The nanobody covered a patch of strands and adjoining loops on a DUF866 domain protein, a surface where aromatic side chains lay among acidic and basic ones. Every structure and outcome here was computed, and nothing was measured.

Target sequence: MLSLILSAELTGVTGLRPQDSEEDPYYYTFKVQCTSCRETHPNWVSFNRFEQHEIPGSRGEANFVWKCRLCQKTHSASILAAPTAYADDEKRKGKKVIDLDCRGLEFTEFKPDGDWEAKGVESSTAFTGIDLADGEWYDYDEKAGDEVAIKEIAWDVKRA

Starting nanobody, numbered sequentially along its chain: QVQLQESGGGLVQPGGSLRLSCAASGFTFEDYSMNWVRQAPGEGREWVSSINDFGDLKYYADSVKGRFTIARDNVKNTLYLLMDSLKSDDTAVYYCARLKGFMISKRLERFSWGQGTQVTVSS

Backbone model:
Amino acid sequence: MLSLILSAELTGVTGLRPQDSEEDPYYYTFKVQCTSCRETHPNWVSFNRFEQHEIPGSRGEANFVWKCRLCQKTHSASILAAPTAYADDEKRKGKKVIDLDCRGLEFTEFKPDGDWEAKGVESSTAFTGIDLADGEWYDYDEKAGDEVAIKEIAWDVKRA
Amino acid sequence: QVQLQESGGGLVQPGGSLRLSCAASGFTFEDYSMNWVRQAPGEGREWVSSINDFGDLKYYADSVKGRFTIARDNVKNTLYLLMDSLKSDDTAVYYCARLKGFMISKRLERFSWGQGTQVTVSS
Repeated sequence: MLSLILSAELTGVTGLRPQDSEEDPYYYTFKVQCTSCRETHPNWVSFNRFEQHEIPGSRGEANFVWKCRLCQKTHSASILAAPTAYADDEKRKGKKVIDLDCRGLEFTEFKPDGDWEAKGVESSTAFTGIDLADGEWYDYDEKAGDEVAIKEIAWDVKRA
Repeated sequence: QVQLQESGGGLVQPGGSLRLSCAASGFTFEDYSMNWVRQAPGEGREWVSSINDFGDLKYYADSVKGRFTIARDNVKNTLYLLMDSLKSDDTAVYYCARLKGFMISKRLERFSWGQGTQVTVSS
């Protein structure tokens, strides 16, 4: 079991999480590596927690299916639960976003493509469409009358 | 800018075969999974088939399994759909579509699309 870990410094916002629903799923983007061969796939891969795909040669399904070109084995990963929100009181402590049930593969790097959301700490002002690609994000909370930010963003993929 | 140009459509009789091609440019083709999607007259778009970046994982809608084959040539930046045993229900505009990376998805909102090629299966 691997976990995607987020650490960040939140100013004026809380509840940072991917915009993720069955109607509009979040697509997690990773680098993937075979655990047997240590071969890293050269391209980024993306998958969501809702769609299931057949695993060739198996009766099973998974959110992500990948074949290692060196050992020719088919590997898989699944996300079994919704993402966990990151709160403003975490103060750059690493916190799990999702758990990844990985079979024969590891994810070695994460890219936060796609839309994230958060809310104003006191105001509850909704912030949607948050783009974290540059490692930081800034905005203004009209209700609170103050600037808000997400900074010092770091991602890790760890064994749970 | 992503550009996808489909070709190879036409009129065929039931039981016939066609080979669709999609020429891709404006992005690094070999980094992306590719897809075929179709739209029958008066209907919404229906996912048909997907192929991963290396072409070693292929998926098909139940309605076309065993009759259609997806393939790609990463040297020529071209996606193919080989259609055999065509039925009247296969009549549609066929679109080549791109998703990011190894993403295999039936969800159409994240696709970049070509202009389509008409396939008509009629007696």

Each mutant was compared with its parent, the best design up to that point. The first changed binder Phe54 to Tyr and Tyr59 to Leu, both in CDR2. Phe54 had rested against target His41, Pro42 and Arg69, while Tyr59 lay on target His53 and Glu54 and hydrogen-bonded to the Glu54 backbone. The mutant scored far below the parent. It gave no reliable pose, and neither replacement could be blamed alone.

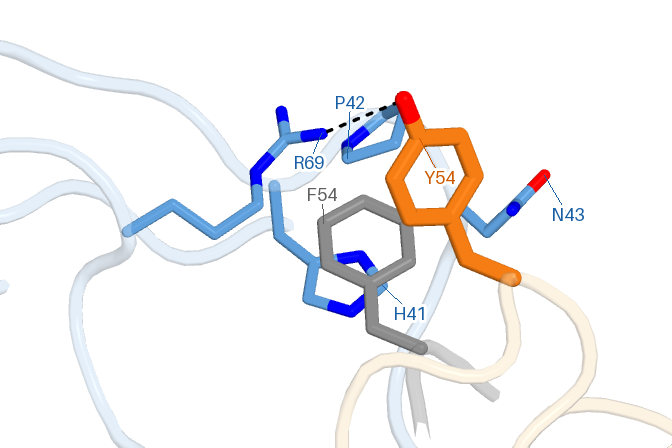
Binder Phe54 to Tyr near target His41, Pro42 and Arg69, with the old side chain gray, the new one orange and target residues blue. In every panel, a dashed line is a polar contact in that particular model; the text counts only contacts that most of the models share.

Binder Tyr59 to Asp changed only the ring lying on target His53 and Glu54. This scored far below the parent, with no dependable placement on the target. A short carboxylate probably could neither cover His53 nor donate the hydrogen bond to the Glu54 backbone.

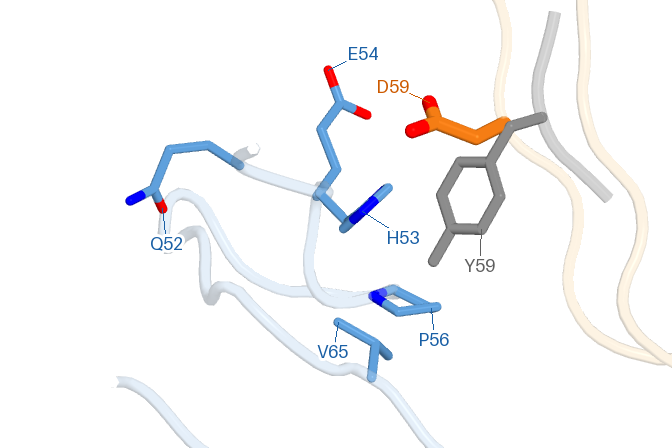
Binder Tyr59 to Asp, beside target His53, Glu54 and Pro56.

In CDR3, binder Gly101 to Tyr came with Met103 to Gly. Gly101 had only grazed target Trp44, and Met103 had leaned on target Tyr27 and Ser46. The pair scored above the parent and was carried forward. In a shifted pose, Tyr101 spread across target Thr29, Trp44 and Ser46 and hydrogen-bonded to Lys111 and Asp113, while Gly103 hardly reached Ser46. The ring plausibly filled unused space, though the two replacements' shares of the gain were not separated.

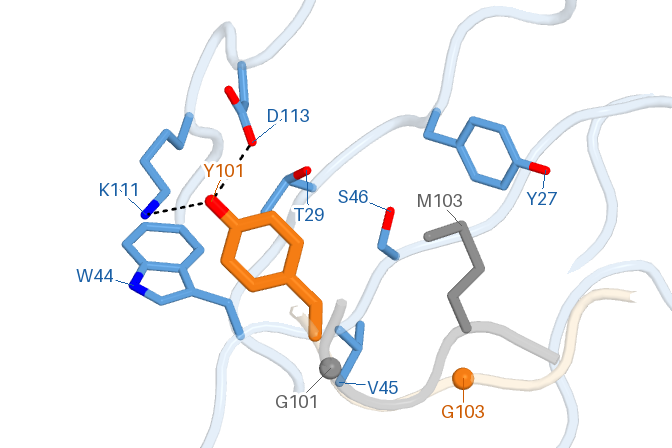
Binder Gly101 to Tyr and Met103 to Gly, among target Tyr27, Trp44, Ser46, Lys111 and Asp113.

The next mutant combined binder Tyr59 to His with Arg110 to Tyr. Tyr59 still held target His53 and Glu54, and Arg110, in CDR3, touched target Tyr27 and hydrogen-bonded to Ser46. It scored below the parent. His59 made only glancing contact, and Tyr110 stayed on Tyr27 without the bond to Ser46. Either loss could have been responsible.

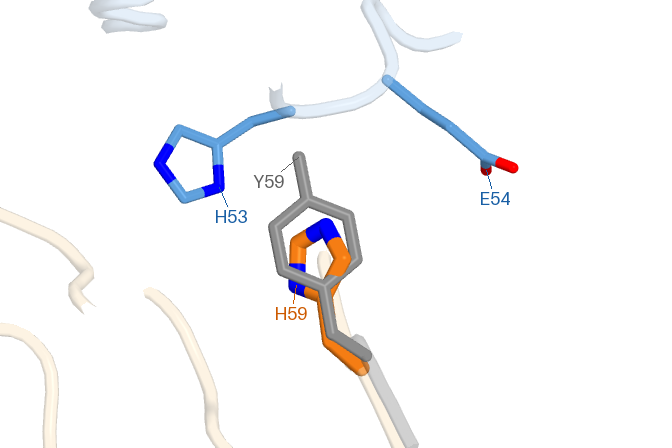
Binder Tyr59 to His, facing target His53 and Glu54.

Binder Ser105 to Asn altered a CDR3 residue that hydrogen-bonded to target Tyr27 and Glu51. The result scored far below the parent. Asn105 touched Tyr27 but made neither bond, and binder Arg110 lost its bond to target Ser46. The site seemed to need the short reach of a serine hydroxyl.

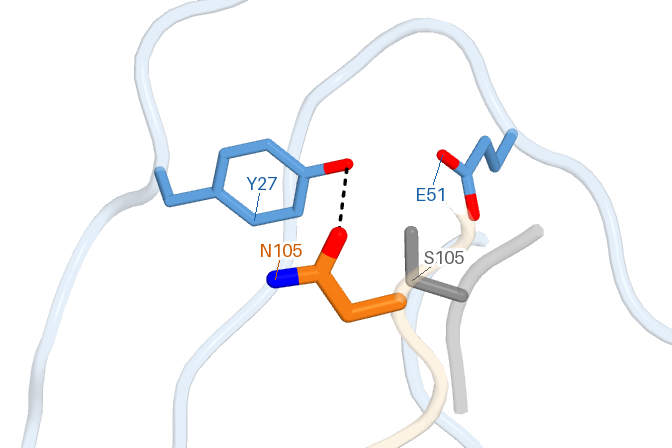
Binder Ser105 to Asn, with target Tyr27 and Glu51.

Further along CDR3, binder Arg107 to Pro removed a side chain that lay on target Pro25 and Tyr27 and bonded to the Glu22 backbone. Proline scored below the parent. It touched target Tyr27 and Glu51 but no longer reached Glu22, and its rigid ring may have constrained the loop unfavorably.

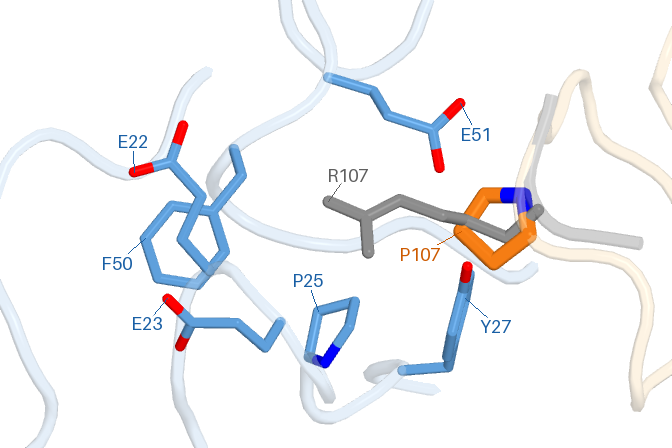
Binder Arg107 to Pro, near target Glu22, Pro25, Tyr27 and Glu51.

Binder Tyr101 to Arg exchanged the ring spanning target Thr29, Trp44, Ser46, Lys111 and Asp113 for a flexible cation. This mutant scored far below the parent. Arg101 formed a salt bridge with Asp113, but it brought positive charge close to Lys111 and gave up the broad packing, which likely outweighed the new ion pair.

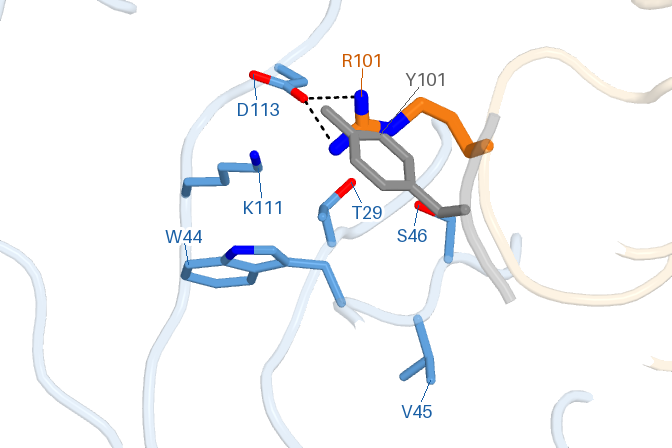
Binder Tyr101 to Arg, beside target Trp44, Lys111 and Asp113.

Binder Tyr101 to Met put a nonpolar chain in place of the same ring and its bonds to target Lys111 and Asp113. It also scored far below the parent. Met101 packed only against target Ser46, and the salt bridge from binder Lys100 to Asp113 disappeared. Hydrophobic character alone appeared insufficient.

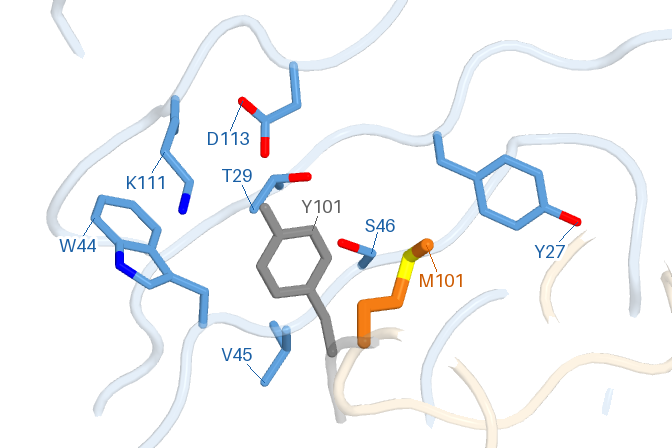
Binder Tyr101 to Met, among target Thr29, Trp44, Ser46 and Asp113.

Binder Phe102 to Tyr added a hydroxyl to a CDR3 ring nestled against target His41, Val45, Phe64 and Trp66. This residue's backbone paired with that of target Trp44 and Ser46. Scoring above the parent, the mutant took its place. Tyr102 kept the pairing and all the packing except that on Trp66, and no new contact explained the gain.

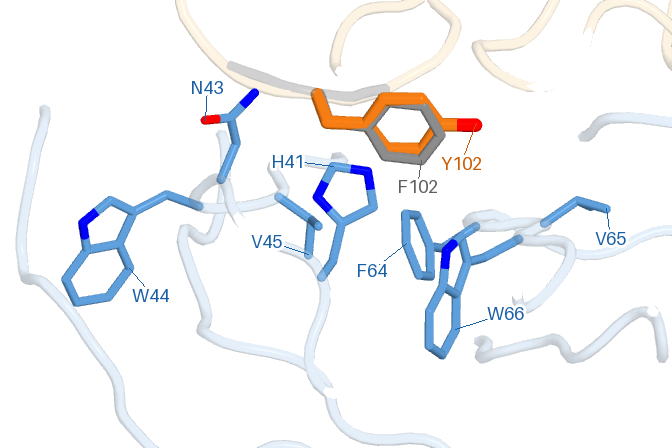
Binder Phe102 to Tyr, with target His41, Val45, Phe64 and Trp66.

Binder Tyr102 to His then changed the ring lying against target His41, Val45 and Phe64. Histidine scored below the parent. The backbone pairing survived but the Phe64 contact did not, suggesting that the smaller, more polar ring filled this site less well.

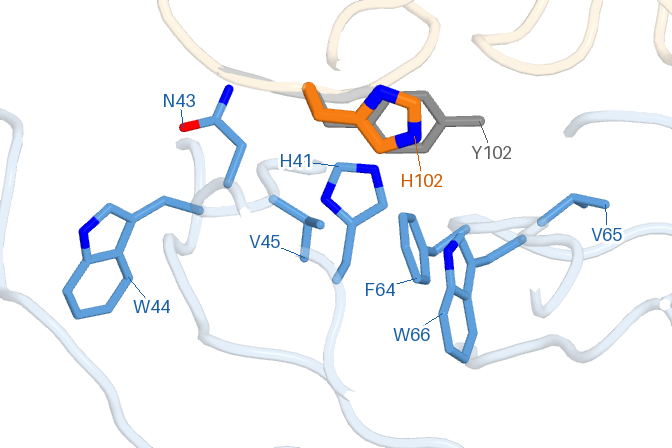
Binder Tyr102 to His, near target His41, Val45 and Phe64.

Back in CDR2, binder Phe54 to Asn replaced a ring that by now rested on target Lys67. The mutant scored far below the parent and yielded no trustworthy pose. The modest contact made by Phe54 did not account for so large a drop.

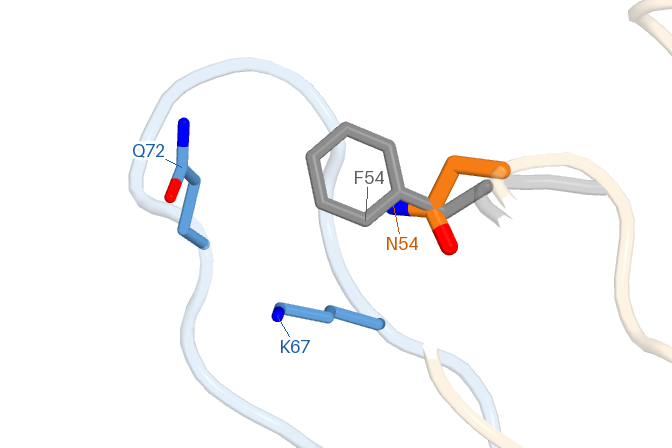
Binder Phe54 to Asn, laid onto the parent's pose beside target Lys67 and Gln72.

Binder Tyr101 to Leu put a branched aliphatic group where tyrosine covered target Thr29, Trp44, Val45 and Ser46 and bonded to Lys111 and Asp113. Leucine scored far below the parent. It retained only Thr29 and Ser46, while binder Lys100 lost its salt bridge and binder Ser105 its bond to target Tyr27. As with arginine and methionine, the likely deficit was a flat ring with a polar tip.

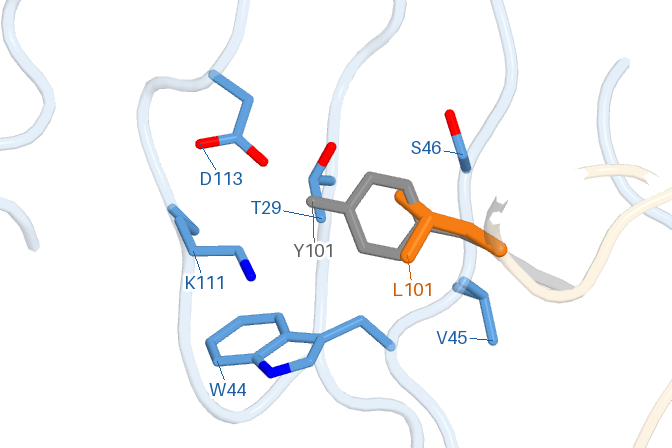
Binder Tyr101 to Leu, among target Thr29, Ser46, Lys111 and Asp113.

Binder Arg107 to Asn shortened the side chain that reached the target Glu22 backbone and, in this parent, Pro25 and Glu51. It scored about level with the parent and was not kept. Asn107 instead lay against target Tyr27 and hydrogen-bonded to it, perhaps compensating in a way that proline could not.

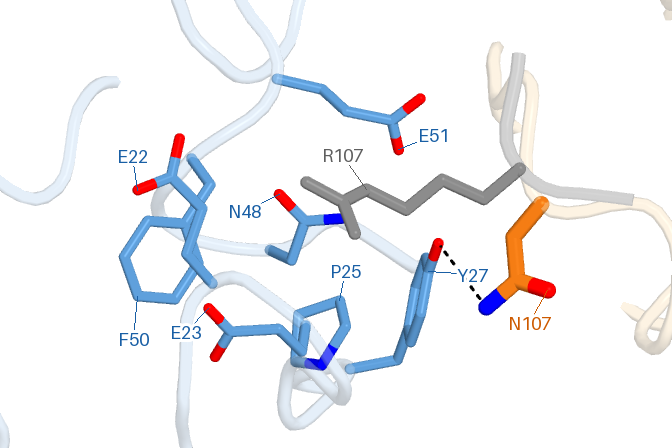
Binder Arg107 to Asn, near target Glu22, Pro25, Tyr27 and Glu51.

Binder Ile104 to Phe changed a CDR3 residue that met target His53 through both its side chain and a backbone hydrogen bond. This scored above the parent and became the new one. Phe104 kept both interactions, while binder Asp31 lost its backbone bond to target Asn43 and binder Phe54 left target Lys67. An aromatic face may have suited the histidine ring better, although the contacts alone did not show why.

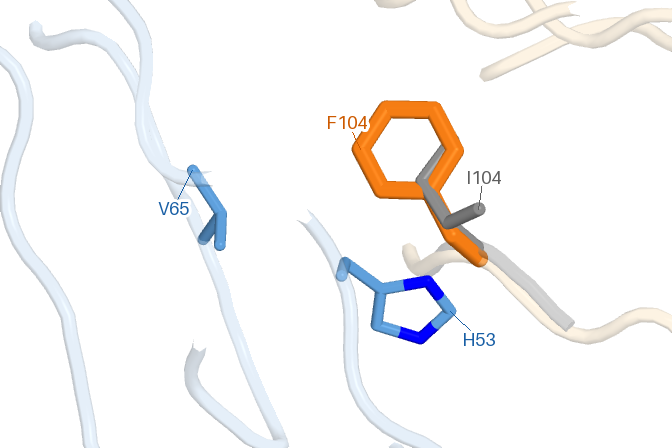
Binder Ile104 to Phe, beside target His53 and Val65.

In CDR1, binder Asp31 to Phe swapped a carboxylate resting on target Pro42 for a ring. Mutant and parent scored about the same, so Asp31 stayed. Phe31 still touched Pro42 and gained a backbone bond to target Asn43, possibly offset by a lost salt bridge between binder Asp53 and target Arg69.

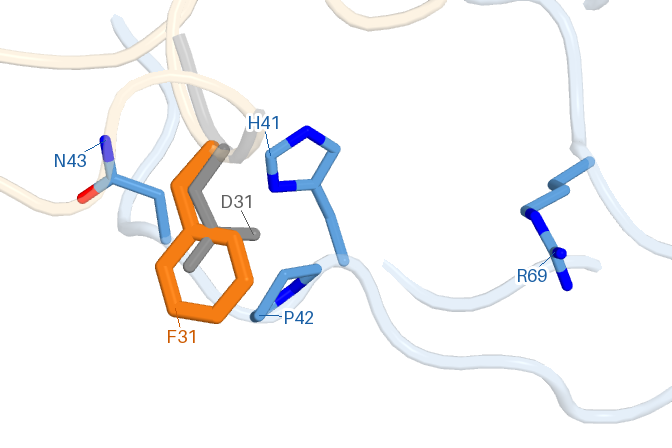
Binder Asp31 to Phe, with target Pro42, Asn43 and Arg69.

Binder Asp56 to Gly removed a CDR2 side chain that formed a salt bridge with target Lys67. It scored on a par with the parent, which was retained. Gly56 bonded to Lys67 through its backbone, and binder Phe54 and Tyr102 picked up target Lys67 and Trp66, respectively. The ion pair therefore seemed replaceable.

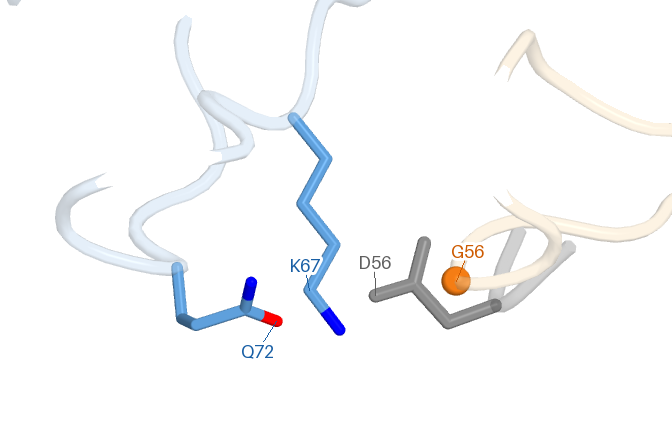
Binder Asp56 to Gly, near target Lys67 and Gln72.

Binder Phe104 to Leu made the residue lying on target His53 aliphatic again. The mutant scored below the parent, even though the packing and backbone bond persisted and binder Arg110 regained its bond to target Ser46. Together with isoleucine, this suggested a preference for a ring against His53.

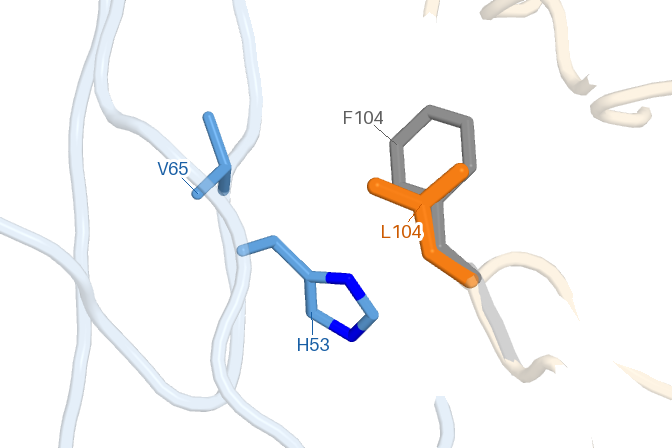
Binder Phe104 to Leu, facing target His53 and Val65.

Binder Phe54 to Ser trimmed a side chain that now leaned on target Arg69. It scored roughly even with the parent and was not carried forward. Ser54 had no consistent target contact, so the ring appeared dispensable here. The asparagine mutant had come from a different parent, and the contacts left the contrast unexplained.

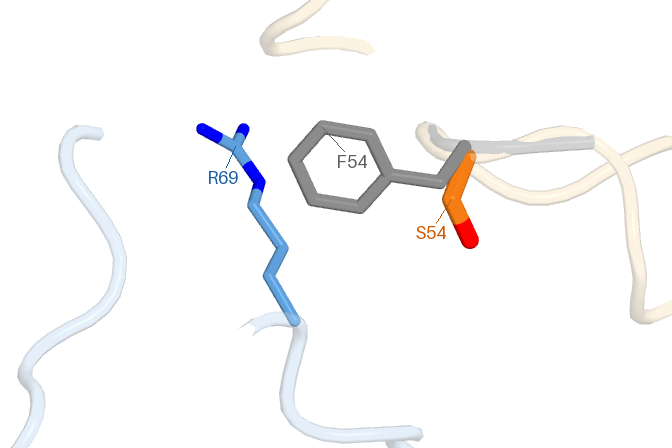
Binder Phe54 to Ser, beside target Arg69.

The best design of the series carried Gly101 to Tyr, Phe102 to Tyr, Met103 to Gly and Ile104 to Phe. It scored far above the starting nanobody, and its interface was predicted with confidence.

Final sequence: QVQLQESGGGLVQPGGSLRLSCAASGFTFEDYSMNWVRQAPGEGREWVSSINDFGDLKYYADSVKGRFTIARDNVKNTLYLLMDSLKSDDTAVYYCARLKYYGFSKRLERFSWGQGTQVTVSS

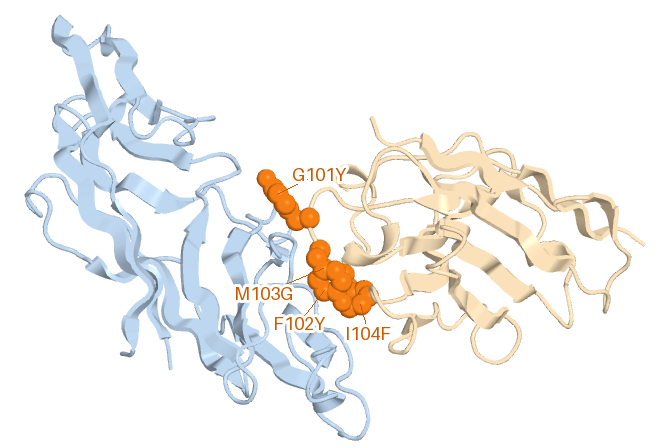
The whole final complex, with the target pale blue, the binder pale orange and the side chains that differ from the start as orange spheres.

Against this target, the predictions favored an aromatic CDR3. Binder position 101 did best as tyrosine, covering the target strand around Trp44 and bonding to Lys111 and Asp113. Position 102 paired its backbone with that strand and preferred tyrosine to phenylalanine or histidine, while position 104 preferred phenylalanine against target His53. Glycine at 103 accompanied these rings but was never tested alone. The models also favored keeping binder Ser105 bonded to target Tyr27 and Glu51, and binder Tyr59 on target His53 and Glu54.

Binder positions 31, 54, 56 and 107 each tolerated a replacement, though asparagine at 54 and proline at 107 fared poorly. Beyond those, the predictions argued against aliphatic or positively charged side chains at 101, a smaller ring at 102, branched aliphatics at 104, an amide at 105 and a short acid at 59.